The binder covers a patch of helices, strands and loops on a GyrI-like domain-containing protein from an unclassified Paenibacillus, where aromatic and charged side chains lie close together. It is a 118-residue nanobody with three binding loops, CDR1 to CDR3. All structures and outcomes here are computed predictions, untested by experiment.

Target: MQEPSIQEVTRPAMSAIVMKVPCSGDEVRKAWRELQPRIAGLDGVNREQGFVFVPEWQWADGVKDLWVGVEVAPDIPRQNVPAGAELLALPARTYATVRAQGNRQQMYEAYDALGAWFRDTGRVRDVSEGSFSLEANSLQPVNPFDIPADEIDEFDFHIYAPIRA

Starting binder: EVQLVESGGGLVQPGGSLRLSCAASGYTSGIDTMGWYRQAPGKGREFVAAISYGGKPEYADSVKGRFTISRDNSKNTVYLQMNSLRAEDTAVYYCAAKRIGYDRKEYWGQGTQVTVSS

Folding the sequences together gives this model.
């Protein structure tokens, strides 16, 4: 009954303060922990969500890098970007999106559903350099970045896969 | 879960050939990259070769030109053809697979021994 539902959505341009890490859940969590004190006093930070940005251009050879961070106001001063972090700017674009909710298998089924959706609809996933998919995480009621990577077993996040115009 | 089972290891003379196989079973949907790593006694595990679902291979410099990786997606199986084997290729060879997913999960086989000795 609860099969993943794929929708097309247009997101506005997005700015984020991020840290680039090797592609692993432990490295994501390490970077998340390091980033939080460095942004704690900043204005213009969306503190309700955390994002993992997945480089679509690495798809063919396997994803080696991830960027993890927080969305920020587009006018945030560059001097406010902490050492060890960078400003990531994404254009407005259309995504295929799905909510991945449930146990580990249901989480995998959401990714499978996205893949099938592109095959079935004929839409083309944008794998060009600079294109990112997003994993958007609510930090409440449970922040997934606080759960060790090998212990997380319940999921609730949104995947955004970029569609080529 | 995913289980990886290696086969094809053994004893071979220098200059000889072996073909390793690794079959994936269980929930195999979404497995993207499959590959091989090796570990000699007293050394760390080192990368040998990997191949994406689309068939694009990658090799460590030490094996390039001698080893060929391939996969059969219909059987969820990856192969490593090892030619011109040398004593330094002696190691336990481990199959590895990485799946698409939030958890960045990697799976490992239990390994198969390759011994190159005259």
């Amino acid at each position: 009954m609860q099969e993943p539902s794929i929708q097309e959505v247009t997101r506005p341009a997005m700015s984020a303060i991020v840290m680039k890490v090797p592609c692993s859940g432990d490295e994501v969590r390490k970077a998340w922990r390091e980033l939080q004190p460095r942004i704690a006093g900043l204005d213009g930070v969306n503190r309700e969500q955390g994002f993992v940005f997945v480089p679509e251009w690495q798809w063919a050879d396997g994803v080696k890098d991830l960027w993890v961070g927080v969305e920020v106001a587009p006018d945030i001063p560059r001097q406010n970007v902490p050492a060890g972090a960078e400003l990531l700017a994404l254009p407005a674009r259309t995504y295929a999106t799905v909510r991945a909710q449930g146990n580990r298998q249901q989480m995998y089924e959401a990714y499978d559903a996205l893949g099938a959706w592109f095959r079935d609809t004929g839409r083309v996933r944008d794998v060009s350099e600079g294109s990112f998919s997003l994993e958007a995480n609510s930090l409440q009621p449970v922040n997934p970045f606080d759960i060790p990577a090998d212990e997380i077993d319940e999921f609730d996040f949104h995947i955004y896969a970029p569609i080529r115009a | 879960e995913v289980q990886l089972v290696e086969s094809g290891g053994g004893l071979v003379q220098p200059g000889g050939s072996l073909r390793l196989s690794c079959a994936a079973s269980g929930y195999t949907s979404g497995i993207d990259t499959m590959g091989w790593y090796r570990q000699a006694p007293g050394k760390g595990r080192e990368f040998v070769a990997a191949i994406s679902y689309g068939g694009k291979p990658e090799y460590a410099d030490s094996v390039k030109g001698r080893f060929t990786i391939s996969r059969d997606n219909s059987k969820n199986t990856v192969y490593l053809q090892m030619n011109s084997l040398r004593a330094e290729d002696t190691a336990v060879y481990y199959c590895a697979a990485k799946r698409i997913g939030y958890d960045r999960k990697e799976y490992w086989g239990q390994g198969t021994q390759v011994t190159v000795s005259s």

Each round alters the template, the best design so far, and is compared with it. Numbering is sequential along each chain, without an antibody scheme, and residues are the binder's unless marked as the target's.

## Round 1

In CDR3, I100 touches target W59 and Y111, while Y102 nestles among target residues including Y111, F155 and F157 and hydrogen-bonds to target N137. Is I100L+Y102R an upgrade or a downgrade for predicted binding?

Result: A large downgrade. No reliable bound structure emerges, and the effects of the two changes cannot be separated.

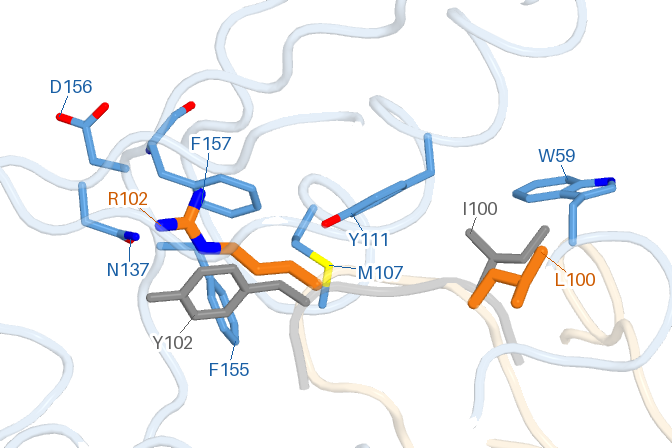
I100L+Y102R is overlaid on the template's pose near target W59, Y111 and F157, with old side chains gray, new ones orange and target residues blue. In every panel, a dashed line is a polar contact in that particular model; the text goes by what most predictions agree on, which may be fewer bonds.

## Round 2

D103 in CDR3 forms a salt bridge with target R104 and a hydrogen bond with target Y108. Does D103L hurt or help?

Result: It hurts predicted binding badly. The binder cannot be placed with confidence, perhaps because leucine can make neither polar interaction.

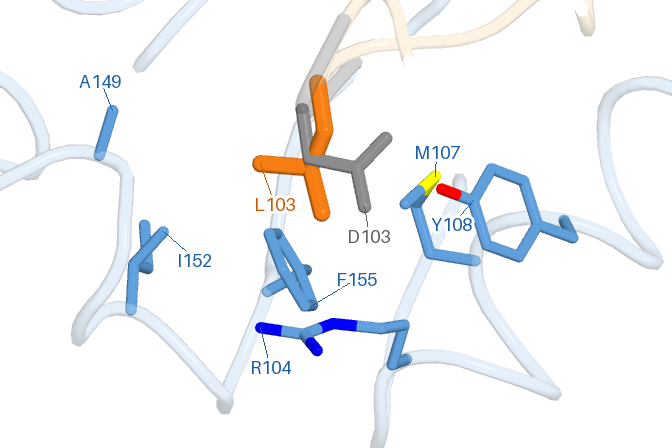
D103L is shown with target R104, M107 and Y108.

## Round 3

Y102 lies against target Y111, F155 and F157. How does the larger ring of Y102W rate: helpful, harmful or neutral?

Result: Very harmful to modelled binding. With no dependable pose, contacts cannot explain why.

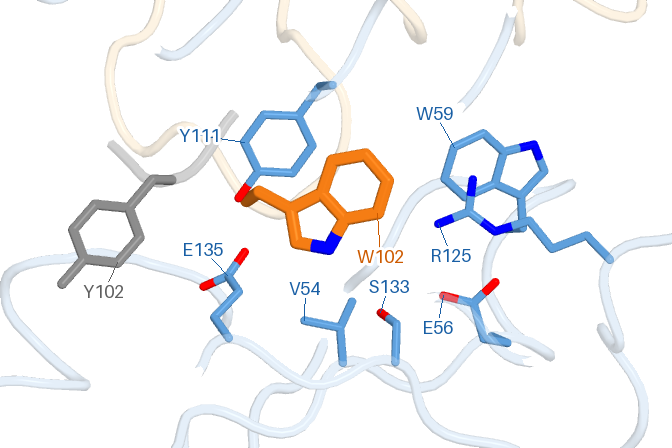
Y102W is overlaid on the template's pose near target W59, Y111 and E135.

## Round 4

R99 in CDR3 rests on target Y108. Does R99G raise predicted binding?

Result: It doesn't; it lowers it. Glycine makes no lasting contact, D103 loses packing against target R104 and Y108, and K105 nears the like-charged target R104. A more flexible loop may be responsible.

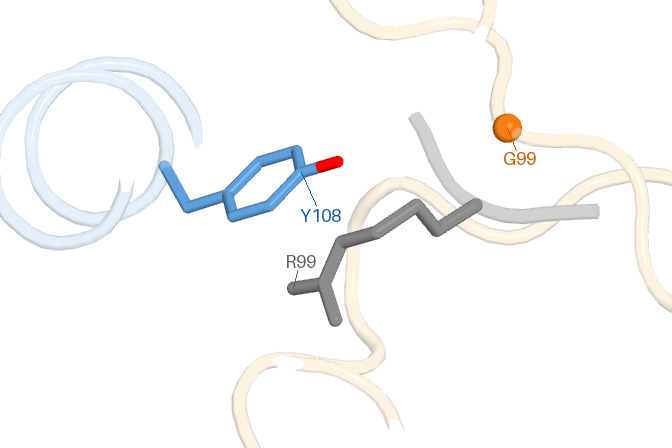
R99G is shown beside target Y108.

## Round 5

Y102F removes the hydroxyl from a tyrosine that hydrogen-bonds to target N137. Is that bad news?

Result: Yes, predicted binding suffers greatly. No trustworthy pose remains, suggesting that this ring depends on its hydroxyl here.

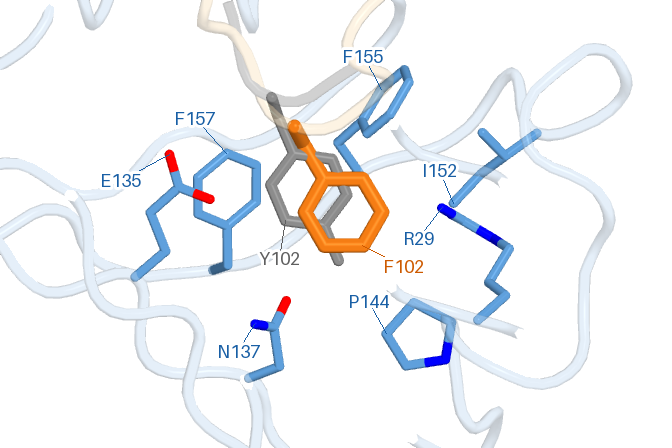
Y102F is shown with target N137, F155 and F157.

## Round 6

D32 in CDR1 only grazes target W59 and G62, while Y102 contacts target Y111, E135, N137 and their neighbors. What is the outcome of D32N+Y102W?

Result: A predicted improvement, and both changes enter the template. N32 rests on target W59 and hydrogen-bonds to the backbone of target W59 and V63, while W102 reaches target P144 and I152. Since Y102W alone fares poorly, D32N makes the difference when tryptophan is present. Its amide can donate hydrogen bonds that aspartate cannot, probably anchoring CDR1.

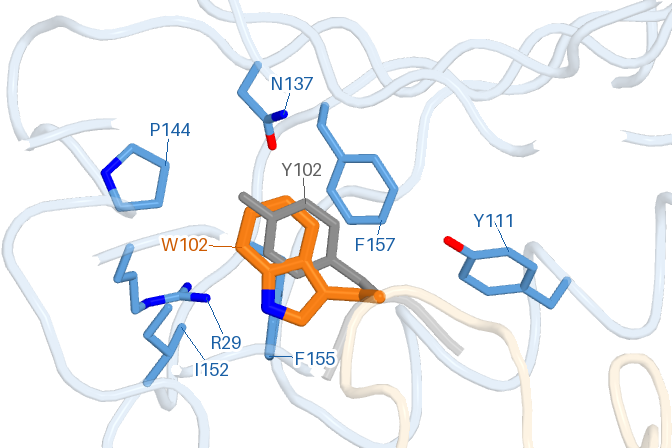
Y102W is shown with target Y111, P144, I152 and F157.

## Round 7

The binder's R104, in CDR3, touches target C23, S24 and L66 and forms a salt bridge with target E135. Is R104A an upgrade or a downgrade?

Result: A predicted upgrade, carried forward. A104 still touches target C23 and S24 and gains a backbone-to-backbone hydrogen bond with target G25, while W102 picks up target V52. The small side chain may let the loop settle closer, outweighing the lost salt bridge.

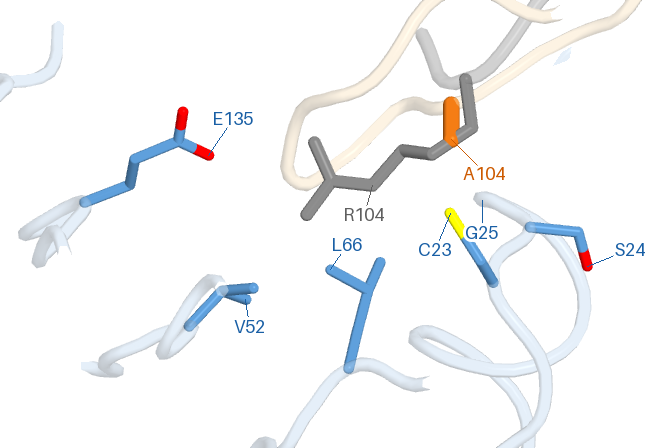
R104A is shown with target C23, S24, G25 and E135.

## Round 8

W102 now occupies a pocket formed by target R29, V52, N137, P144, F145, I152, F155 and F157. Does W102R hurt or help?

Result: It hurts computed binding. Arginine keeps much of the packing but loses target I152 and F155. Its charge also sits near target R29, which probably repels it.

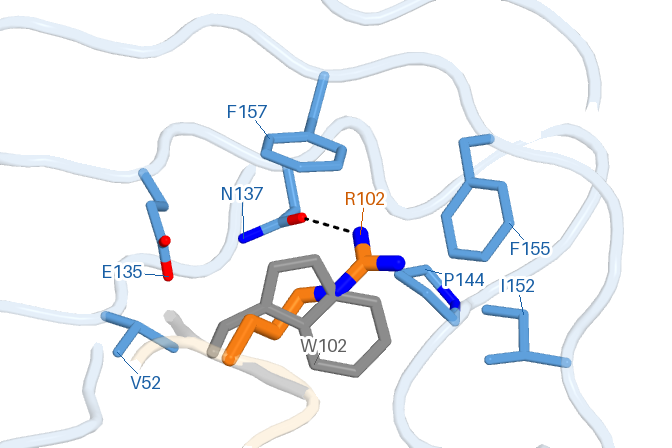
W102R is shown with target V52, P144 and F157.

## Round 9

Y27 in CDR1 hydrogen-bonds to target Q105 and E109, and Y107 in CDR3 to target Y108; both lie against that helix. Is Y27L+Y107D helpful, harmful or neutral?

Result: Very harmful to predicted binding. L27 touches only target E109, and D107 has no stable partner. Losing hold of the helix is the likely cause, though neither change is tested alone.

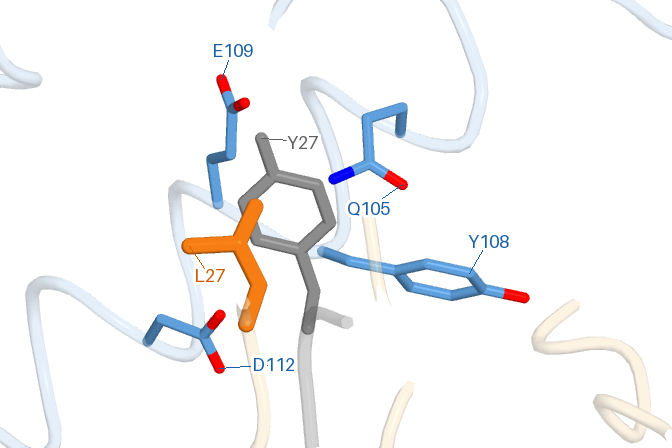
Y27L is shown with target Q105, Y108, E109 and D112.

## Round 10

W102 spans its pocket, out to target P144, F145 and I152. Does restoring tyrosine with W102Y raise predicted binding?

Result: It doesn't; it lowers it sharply. Tyrosine keeps target N137, F155 and F157 but misses those three, along with target R29 and V52. In this template, the smaller ring appears to underfill the pocket.

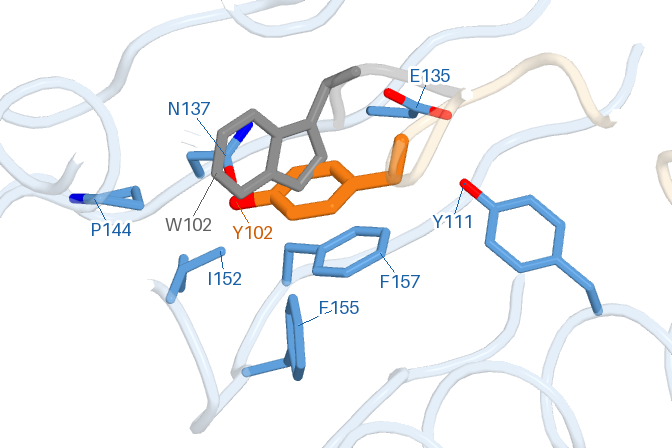
W102Y is shown with target N137, P144, I152 and F155.

## Round 11

K98 in CDR3 hydrogen-bonds to the backbone of target C23. Is K98E bad news?

Result: Yes, modelled binding suffers severely. E98 holds no contact, and A104 loses its bond to target G25. Glutamate cannot donate to a backbone carbonyl as lysine can, which may unfasten this stretch.

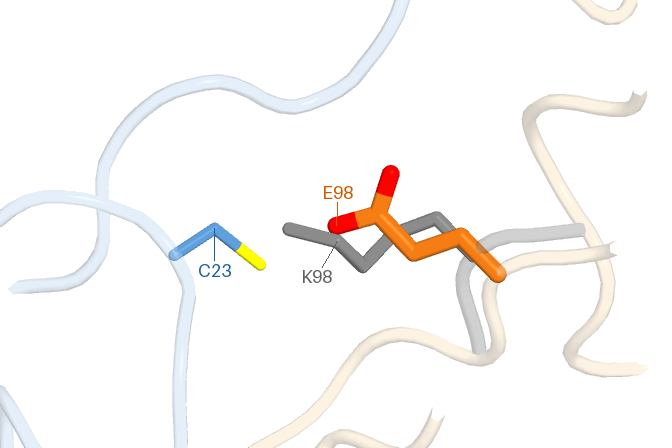
K98E is shown beside target C23.

## Round 12

I100 sits against target C23, W59 and V63. What does I100P do to predicted binding?

Result: It reduces it. Proline keeps target W59 and V63 but loses target C23, and W102 loses its hydrogen bond to target N137. Proline's constrained backbone may distort CDR3.

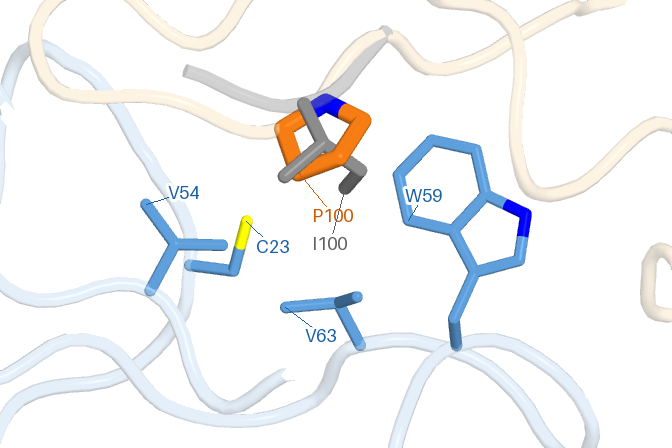
I100P is shown with target C23, W59 and V63.

## Round 13

D103 now forms salt bridges with target R29 and R104. Is D103K an upgrade or a downgrade?

Result: A large predicted downgrade. Lysine finds new partners, including a salt bridge with target E135, but both original bridges go and W102 loses its bond to target N137. Together with D103L, this suggests the position needs a negative charge.

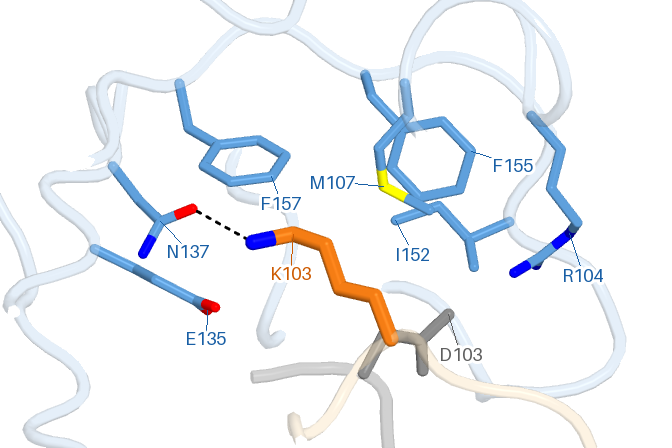
D103K is shown with target R104, E135 and N137.

## Round 14

G54 in CDR2 makes a backbone-to-backbone hydrogen bond with target A60. Does G54V hurt or help?

Result: It hurts predicted binding greatly. Valine merely brushes target A60, and Y27 loses several contacts, although K56 and E58 gain salt bridges. A branched side chain may prevent glycine's close approach and shift the binder.

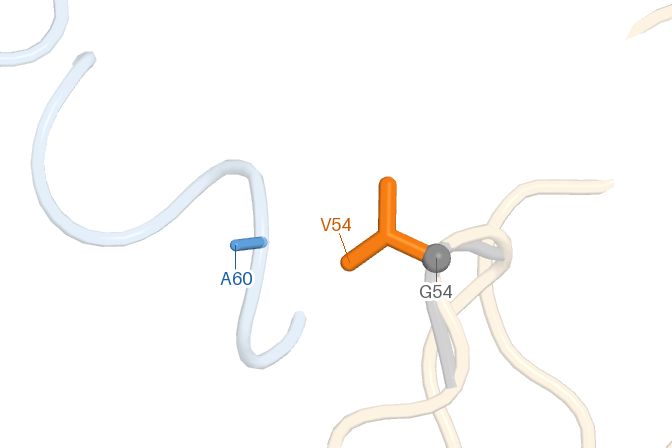
G54V is shown near target A60, with the old binder overlaid on the new pose.

## Round 15

W102 contacts target F145, F155 and F157, among others. How does W102T rate: helpful, harmful or neutral?

Result: Very harmful to computed binding. Threonine touches target V52 and hydrogen-bonds to target E135, while N32 and K98 each lose a bond to the target's backbone. It is probably too small for the pocket.

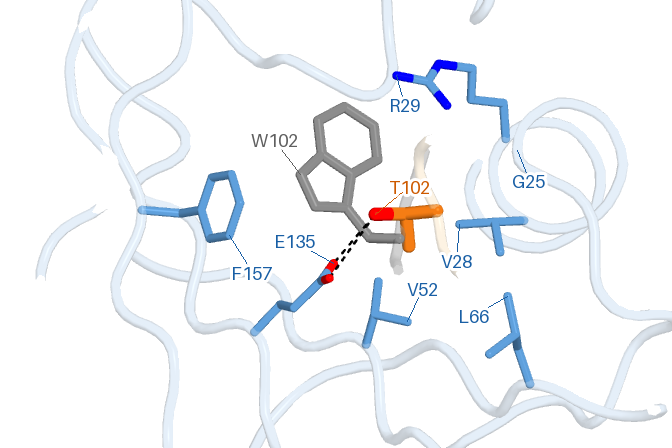
W102T is shown with target V52, E135 and F157.

## Round 16

G30 in CDR1 makes only glancing contact with target W59. Does G30R raise predicted binding?

Result: It does, and the change joins the template. Arginine lies against target W59 and Y111 and forms a salt bridge with target E56. These gains apparently outweigh the nearby positive charge of target R125 and the loss of W102's bond to target N137.

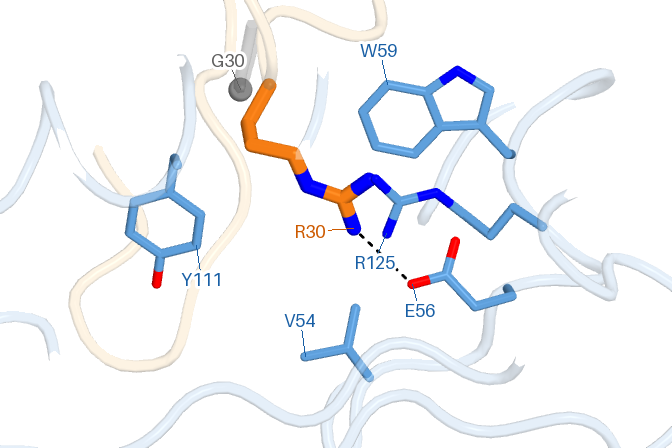
G30R is shown with target E56, W59, Y111 and R125.

## Round 17

N32 touches target W59 and V63 and hydrogen-bonds to the backbone of each. Is N32S bad news?

Result: Yes, predicted binding suffers. Serine keeps only the packing against target W59 and the bond to target V63. It seems too short to bridge both backbone sites.

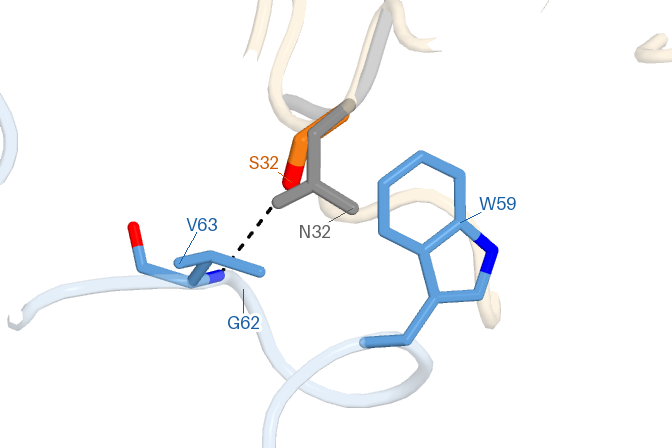
N32S is shown with target W59, G62 and V63.

## What does this target want?

The best design carries G30R+D32N+Y102W+R104A. Its interface is modelled with confidence, and it is predicted to bind far better than the start.

Final binder: EVQLVESGGGLVQPGGSLRLSCAASGYTSRINTMGWYRQAPGKGREFVAAISYGGKPEYADSVKGRFTISRDNSKNTVYLQMNSLRAEDTAVYYCAAKRIGWDAKEYWGQGTQVTVSS

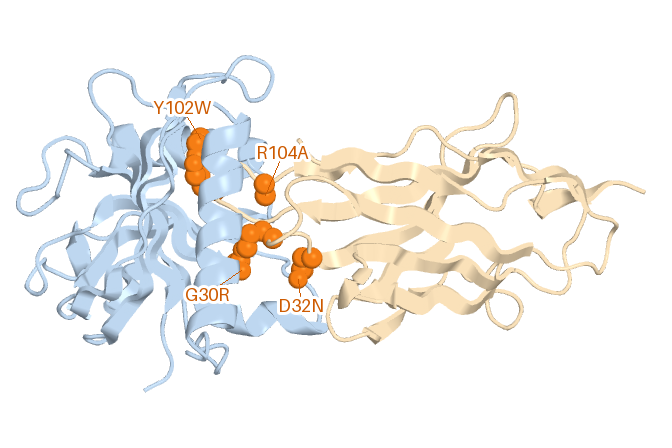
The final complex shows the target in pale blue, the binder in pale orange and the changed side chains as orange spheres.

In CDR3, the predictions favor tryptophan at 102 to fill the largely hydrophobic pocket, provided asparagine at 32 accompanies it. Around it they favor lysine at 98 to bond to the target's backbone, arginine at 99 and isoleucine at 100 for packing, aspartate at 103 to pair with two target arginines, and a small alanine at 104.

Elsewhere, they favor arginine at 30 to reach target E56, glycine at 54 for close backbone contact, and tyrosines at 27 and 107, tested only as a pair, along the helix bearing target Y108.

They argue against reversing the charge at 98 or 103, placing glycine at 99 or proline at 100, shortening 32, adding bulk at 54, or replacing the established W102 with a smaller or positively charged residue.